# Mutating a minibinder against phosphoglycerate mutase

The target was phosphoglycerate mutase from Alphaproteobacteria.

Target sequence: MPARLYLLCQGATRATRLAAFPADEPLEDAARVAASVAARRWPRVDAVVTSPARAARETAEALGLVHDLEPALGEVDYGAWAGRRFADVAATEPGALAAWLEDPEARPGGGGESLEELDARIGRWLDTRLASDGRMLAVTHGVVMRAVVVHILNAPLRAARSVDVQPLQMLEIGSNGRRWTIRQLSS

Starting binder: MTPEERKIVEELFRRLAKDNPAFKVAEKPVFSNERDLEELYEAFKNGKPPFEEAVFRFLARRLT

A model of the two together, with the target as the first chain:
């Protein structure tokens, strides 16, 4: 049986609402309610994993799901930008922000995780699951899901900016044992 | 979205990009997506959120 992987974007946090770089914020109350309402329509799965991030774990809890942690699906490390609003970084470090937007090797916040580094860890994780079977739900982050899309398509990493993933959207991908195929991106 | 509405949003965005290189880098992704342009137009039209803030919300959504 071909493996199915359902990647779910965690619910909204304060960082989502304020247009700030994530810093491990809790899931917002409205997002917890939205996740619990949406739970009636999620696919049946054999296993659930989450990013170690607080809001990802809380999203799984709001869905009523027993889950294991998967560090490979963790949030990007934004370095010194973590917790800061995009507007504040643009005002004080416009050149660094522009460099990060343009260059997949640029590290956000000086010492954070580049898009190239994210692609590497996601690619390794996807490879380990090529021969798996069954259906897995994985709660993770928009940036991670965009990286997965770009990785599967073998597109330039900058193409991630053209993929829109919002809280509680789901990306379905399937493995035939040798490669991944994108099947659906839905809400 | 009408051609006139699109021109308004494109002009406003390019004025922001003139003074901040981060907005200049973001120009192409924004203008390639009609839904994104419509959201920015609604922010301009309604004055809420302020247009610059709407652009930052878009960037955060697409980059994090």
């Amino acid at each position: 049986m071909p493996a199915r992987l359902y990647l779910l974007c965690q619910g909204a946090t304060r960082a989502t609402r304020l247009a700030a770089f994530p810093a491990d914020e809790p899931l917002e109350d409205a997002a917890r309610v939205a996740a619990s309402v949406a739970a009636r329509r999620w696919p049946r799965v054999d296993a659930v994993v989450t990013s170690p991030a607080r809001a990802a774990r809380e999203t799984a809890e709001a869905l009523g799901l027993v889950h294991d942690l998967e560090p490979a699906l963790g949030e990007v490390d934004y370095g010194a930008w973590a917790g800061r609003r995009f507007a504040d970084v643009a005002a004080t470090e416009p050149g660094a922000l522009a460099a990060w937007l343009e260059d997949p090797e640029a590290r956000p916040g000086g010492g954070g995780e580049s898009l190239e580094e994210l692609d590497a860890r996601i690619g390794r994780w996807l490879d380990t699951r090529l021969a798996s079977d069954g259906r897995m739900l994985a709660v993770t982050h928009g940036v991670v899901m965009r990286a997965v899309v770009v990785h599967i398509l073998n597109a330039p990493l900058r193409a991630a900016r053209s993929v829109d993933v919002q809280p509680l959207q789901m990306l379905e991908i399937g493995s035939n044992g040798r490669r991944w195929t994108i099947r659906q991106l839905s809400s | 979205m009408t051609p006139e509405e699109r021109k308004i949003v494109e002009e406003l965005f390019r004025r922001l990009a003139k003074d901040n290189p981060a907005f200049k880098v973001a120009e192409k992704p924004v203008f390639s997506n009609e839904r994104d342009l419509e959201e920015l137009y609604e922010a301009f039209k309604n004055g809420k959120p302020p247009f610059e803030e709407a652009v930052f919300r878009f960037l955060a959504r697409r980059l994090t």

None of these binders was made or assayed, so every structure and effect on binding is a prediction.

## Trial 1: R62Y

By the model, R62Y made the binder less likely to bind than the starting baseline. Binder R62, in helix 4, had formed a salt bridge with target D164 and a hydrogen bond to the backbone of target R161. Tyrosine lay against both residues and kept the main-chain hydrogen bond to target R146, but apparently could not replace arginine's polar interactions.

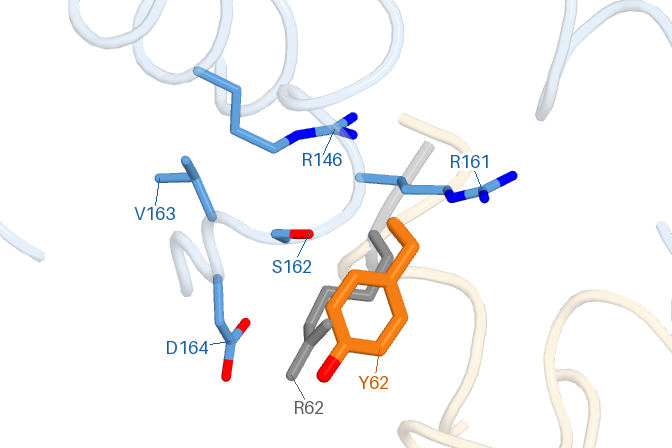
R62Y, with the old side chain gray, the new one orange and target residues including R146, R161 and D164 blue. Only one of the repeated predictions is pictured each time, with dashes for its possible hydrogen bonds; the text counts only contacts that most of the models share.

## Trial 2: L63R

L63R left the design far less likely to bind in the model. Binder L63 had nestled among target F86, W100, L101 and R161, a largely hydrophobic patch that probably disfavors a positive charge. The variant could not be placed reliably, so its contacts were unknown.

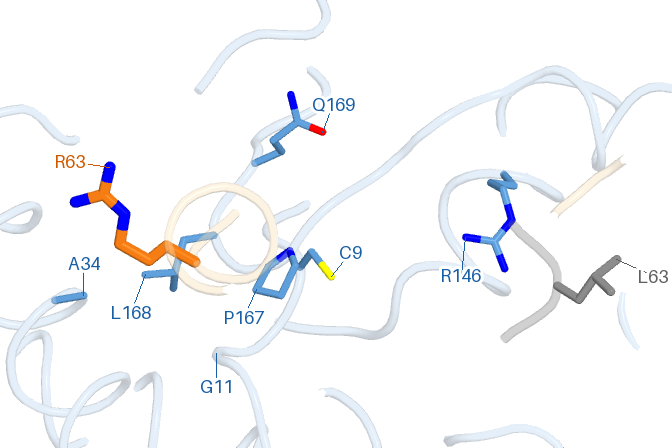
L63R, with the variant laid onto the earlier pose, near target R146, P167, L168 and Q169.

## Trial 3: N20S

With N20S, binding was predicted to be less likely. Binder N20 had reached from a loop to hydrogen-bond with the backbone of target A90, whereas serine, perhaps too short, made no lasting contact. Binder R61 also lost its interactions with target D164 and Q166.

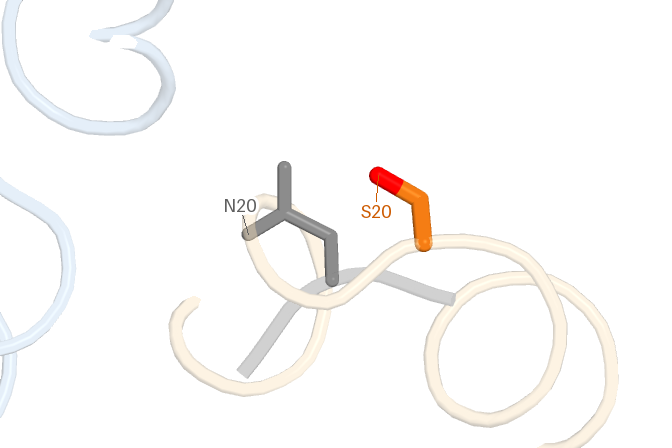
N20S, with the old binder laid onto the new pose and no target residue close enough to draw.

## Trial 4: R62T

R62T lowered the modelled likelihood of binding. Threonine kept only the main-chain bond to target R146, giving up target R161 and D164. New contacts elsewhere, including a hydrogen bond from binder S32 to target D164, evidently did not compensate.

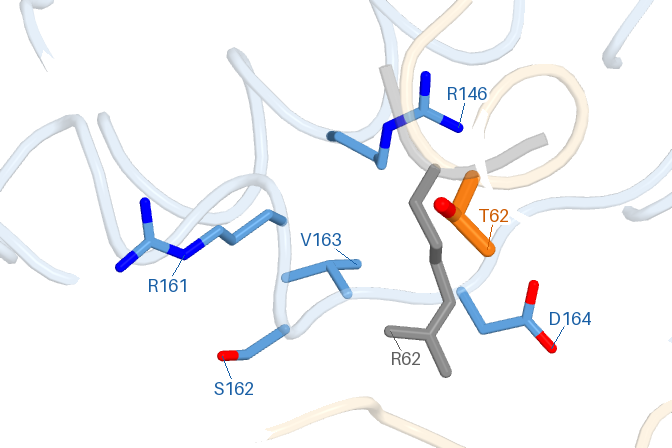
R62T beside target R146, R161 and D164.

## Trial 5: L59F

The model found L59F less likely to bind. Binder L59, in helix 4, had rested against target F86, but phenylalanine found no stable partner. The salt bridge from binder R61 to target D164 also disappeared, suggesting that the ring disturbed the seating of the helix.

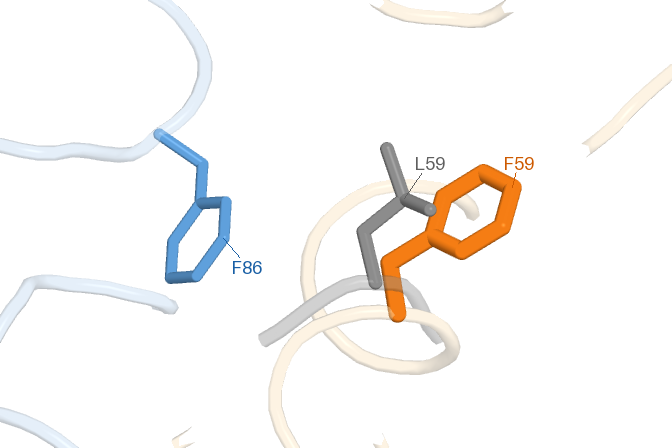
L59F with target F86.

## Trial 6: A22V

A22V was more likely to bind, by the model, and became the baseline. In helix 2, binder A22 had touched only target L97, while valine also reached target A90, P94 and A98. Its extra methyl groups probably filled spare room against this nonpolar surface.

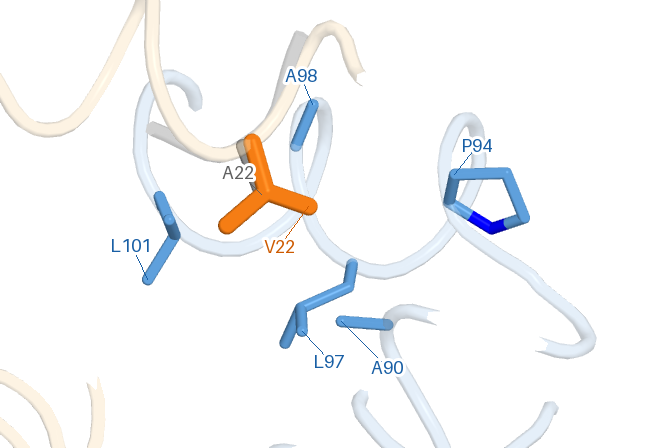
A22V among target A90, P94, L97 and A98.

## Trial 7: R62Y

On the A22V baseline, R62Y was predicted to make binding less likely. Tyrosine still touched target D164 and kept the main-chain bond to target R146. As in trial 1, it lost the salt bridge and the hydrogen bond to the backbone of target R161.

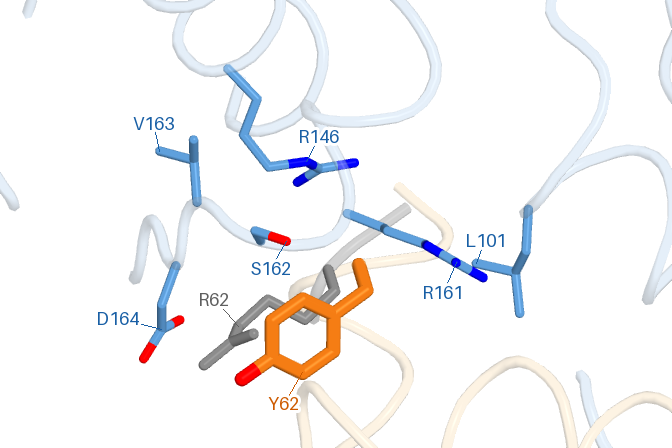
R62Y near target L101, R146, R161 and D164.

## Trial 8: F56Q

Binding became far less likely in the model with F56Q. Binder F56, in helix 4, had covered target F86, A87 and A90, whereas glutamine merely grazed target A19. Hydrogen bonds from binder N20 and T64 vanished too, so the ring may have steadied the wider interface.

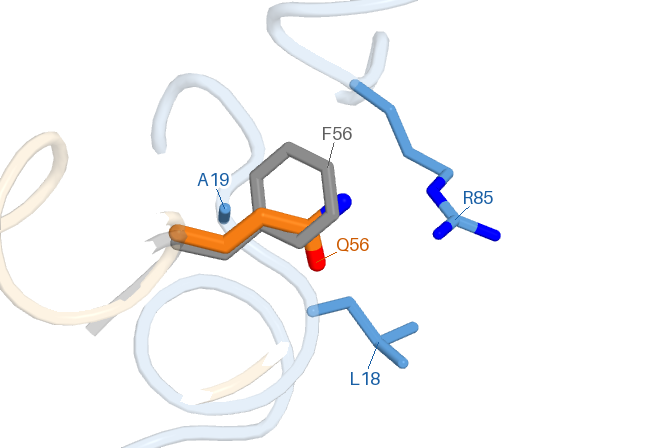
F56Q, with the old binder laid onto the new pose, near target L18, A19 and R85.

## Trial 9: L59A

L59A reduced the computed likelihood of binding. Alanine lost leucine's contact with target F86, and binder P21 and V22 no longer met target P94. A methyl group seemed too small to fill leucine's place.

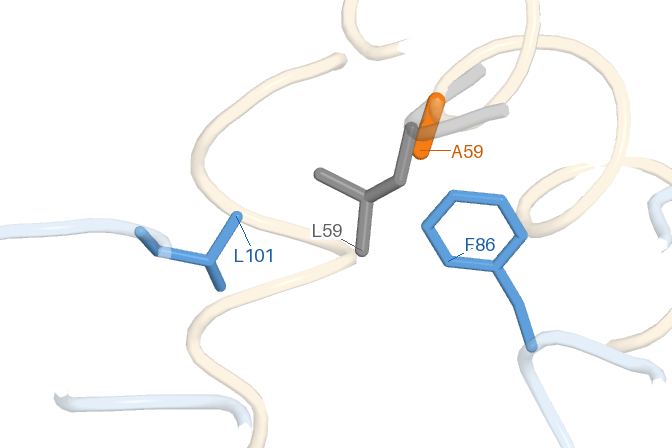
L59A with target F86 and L101.

## Trial 10: E53D

E53D was about as likely to bind as the baseline, by the model, and was not kept. Binder E53, in helix 4, had formed a salt bridge with target R85 that the shorter aspartate did not maintain. That pairing apparently contributed little.

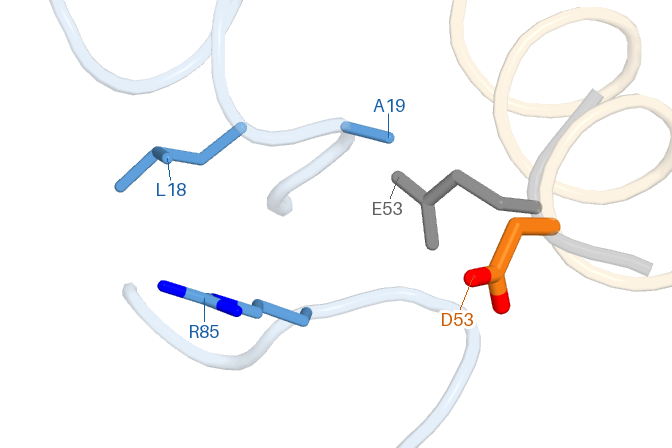
E53D near target L18, A19 and R85.

## Trial 11: L59F

Added to A22V, L59F made predicted binding far less likely. Phenylalanine again lost leucine's contact with target F86. A poor fit for the rigid ring was plausible, but the contacts did not explain the size of the drop.

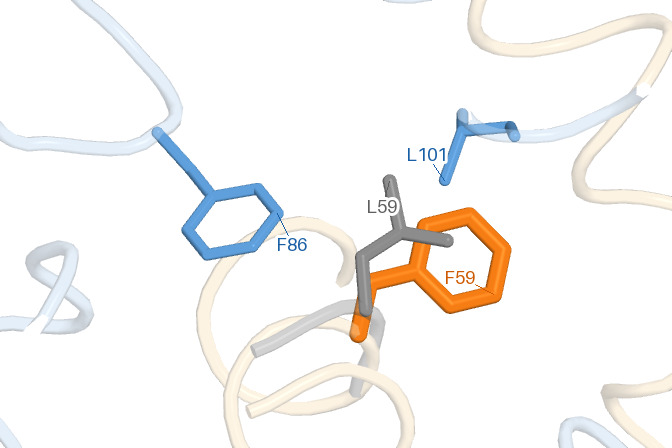
L59F beside target F86 and L101.

## Trial 12: F56I

The model rated F56I less likely to bind. Isoleucine held on to target F86 and A87 but missed A90, and binder T64 lost its main-chain bond to target R146. The penalty was milder than for glutamine, suggesting that both hydrophobicity and the ring's reach mattered.

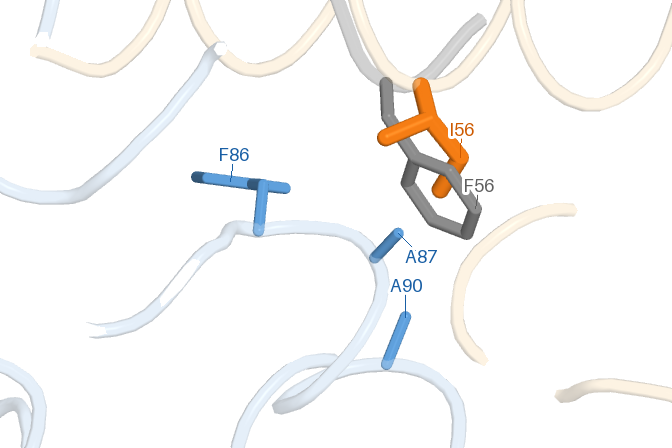
F56I against target F86, A87 and A90.

## Trial 13: P29I

P29I made the design far more likely to bind, by the model, and A22V/P29I became the baseline. Binder P29, in helix 2, had only brushed target R161, whereas isoleucine settled against it. Binder K28 gained a salt bridge with target E102, while binder R62 lost its own with target D164. Closer packing may have helped, as may removing a proline from a helix; the trial could not separate these effects.

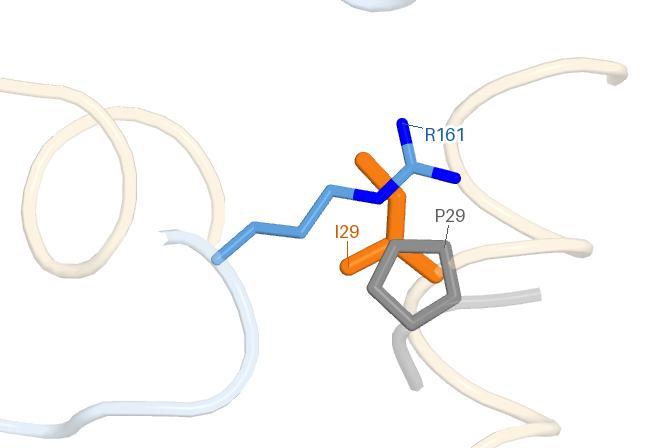
P29I beside target R161.

## Trial 14: R62Y

Against A22V/P29I, R62Y was less likely to bind in the model. Tyrosine touched target R161 but lost the hydrogen bonds to target R146 and R161 and the contact with target D164. R62 had no salt bridge in this baseline, so its bond to the target R161 backbone, lost in every substitution here, offered the more consistent explanation.

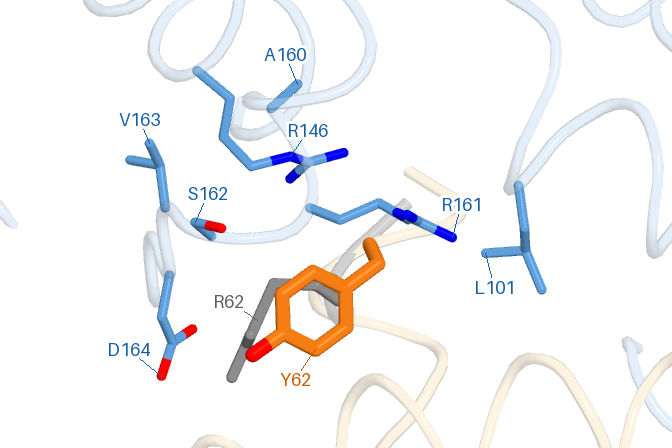
R62Y among target R146, A160, R161 and D164.

## Trial 15: K24G

K24G left the predicted likelihood of binding essentially unchanged, and the baseline stood. Neither lysine nor glycine at this helix 2 position engaged the target consistently. Binder R62 regained its salt bridge with target D164, without evident net benefit.

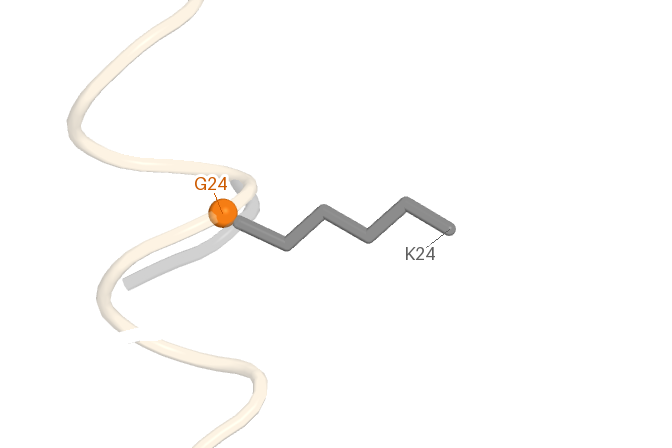
K24G, with no target residue near enough to draw.

## Trial 16: R57E

With R57E, modelled binding was about as likely as before, and the mutation was not retained. Both side chains only skimmed target A19 from helix 4, which probably explained why reversing the charge mattered so little.

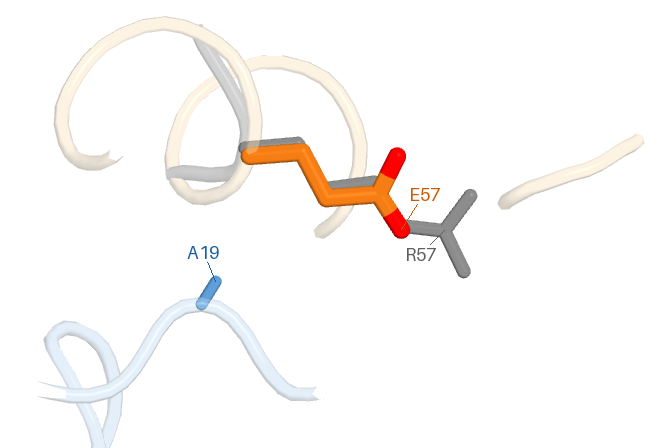
R57E near target A19.

## Trial 17: L63M

L63M was roughly level with the baseline in computed likelihood of binding and was not carried forward. Methionine lay against target W100 and L101 as leucine had. Unlike arginine, it preserved the nonpolar character that this patch seemed to prefer.

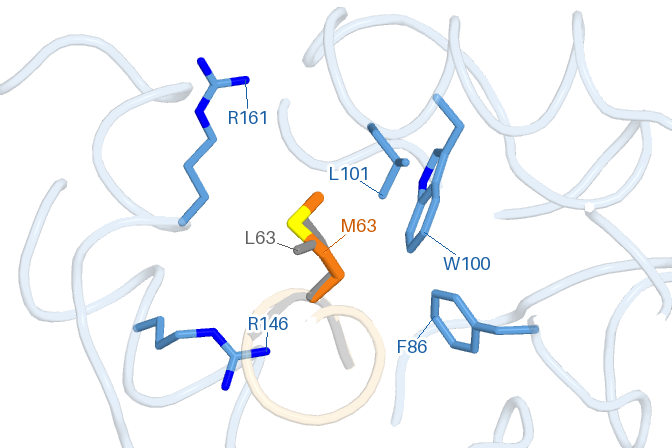
L63M among target F86, W100 and L101.

## Trial 18: L59A

On A22V/P29I, L59A was far less likely to bind, according to the model. Binder L59 had spanned target F86 and L101 in this baseline, and alanine reached only F86. Binder R62 also lost its packing against target R161, though it recovered the salt bridge with target D164. The smaller side chain probably left a hydrophobic gap.

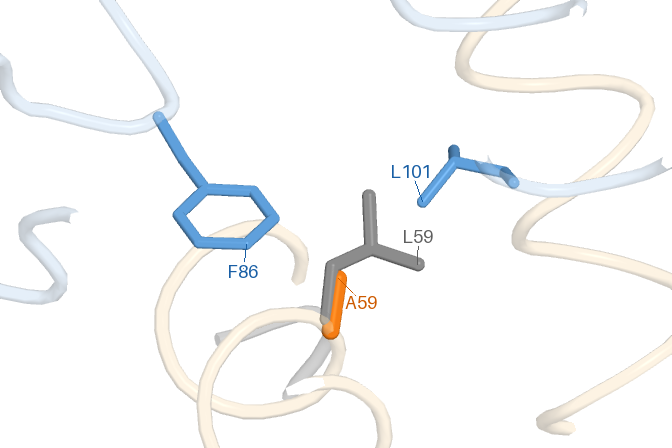
L59A beside target F86 and L101.

## Final design

The best design was A22V/P29I, predicted to be far more likely to bind than the start, with a confidently modelled interface.

Final binder: MTPEERKIVEELFRRLAKDNPVFKVAEKIVFSNERDLEELYEAFKNGKPPFEEAVFRFLARRLT

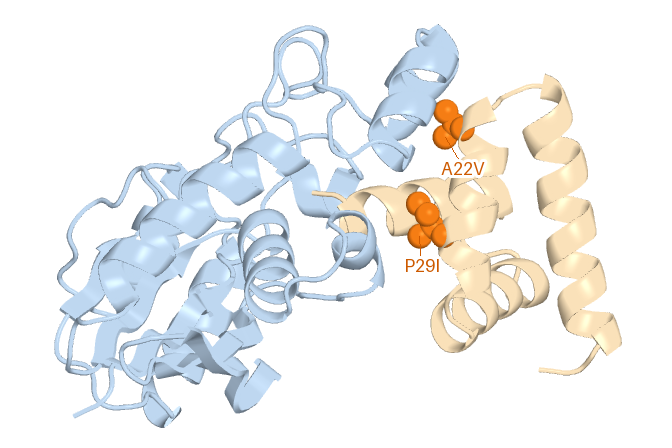
The final complex, with the target pale blue, the binder pale orange and the side chains changed by A22V/P29I as orange spheres.

## What the predictions favored

The predictions favored well-fitted nonpolar side chains against the target's helical surface from F86 to L101. On the binder, that meant valine over alanine at 22, phenylalanine at 56, leucine at 59, and leucine or methionine at 63. Isoleucine in place of proline at 29, against target R161, gave the largest predicted gain.

The favored polar residues hydrogen-bonded to the target's backbone: binder N20 to target A90, and binder R62 to target R161. Binder R61 and T64 also made polar contacts around target R146, but were never mutated. Binder positions 24, 53 and 57 tolerated the changes tried.

The binder changes to avoid, by the model, were serine at 20, glutamine or isoleucine at 56, either smaller alanine or bulkier phenylalanine at 59, tyrosine or threonine at 62, and arginine in the hydrophobic site at 63.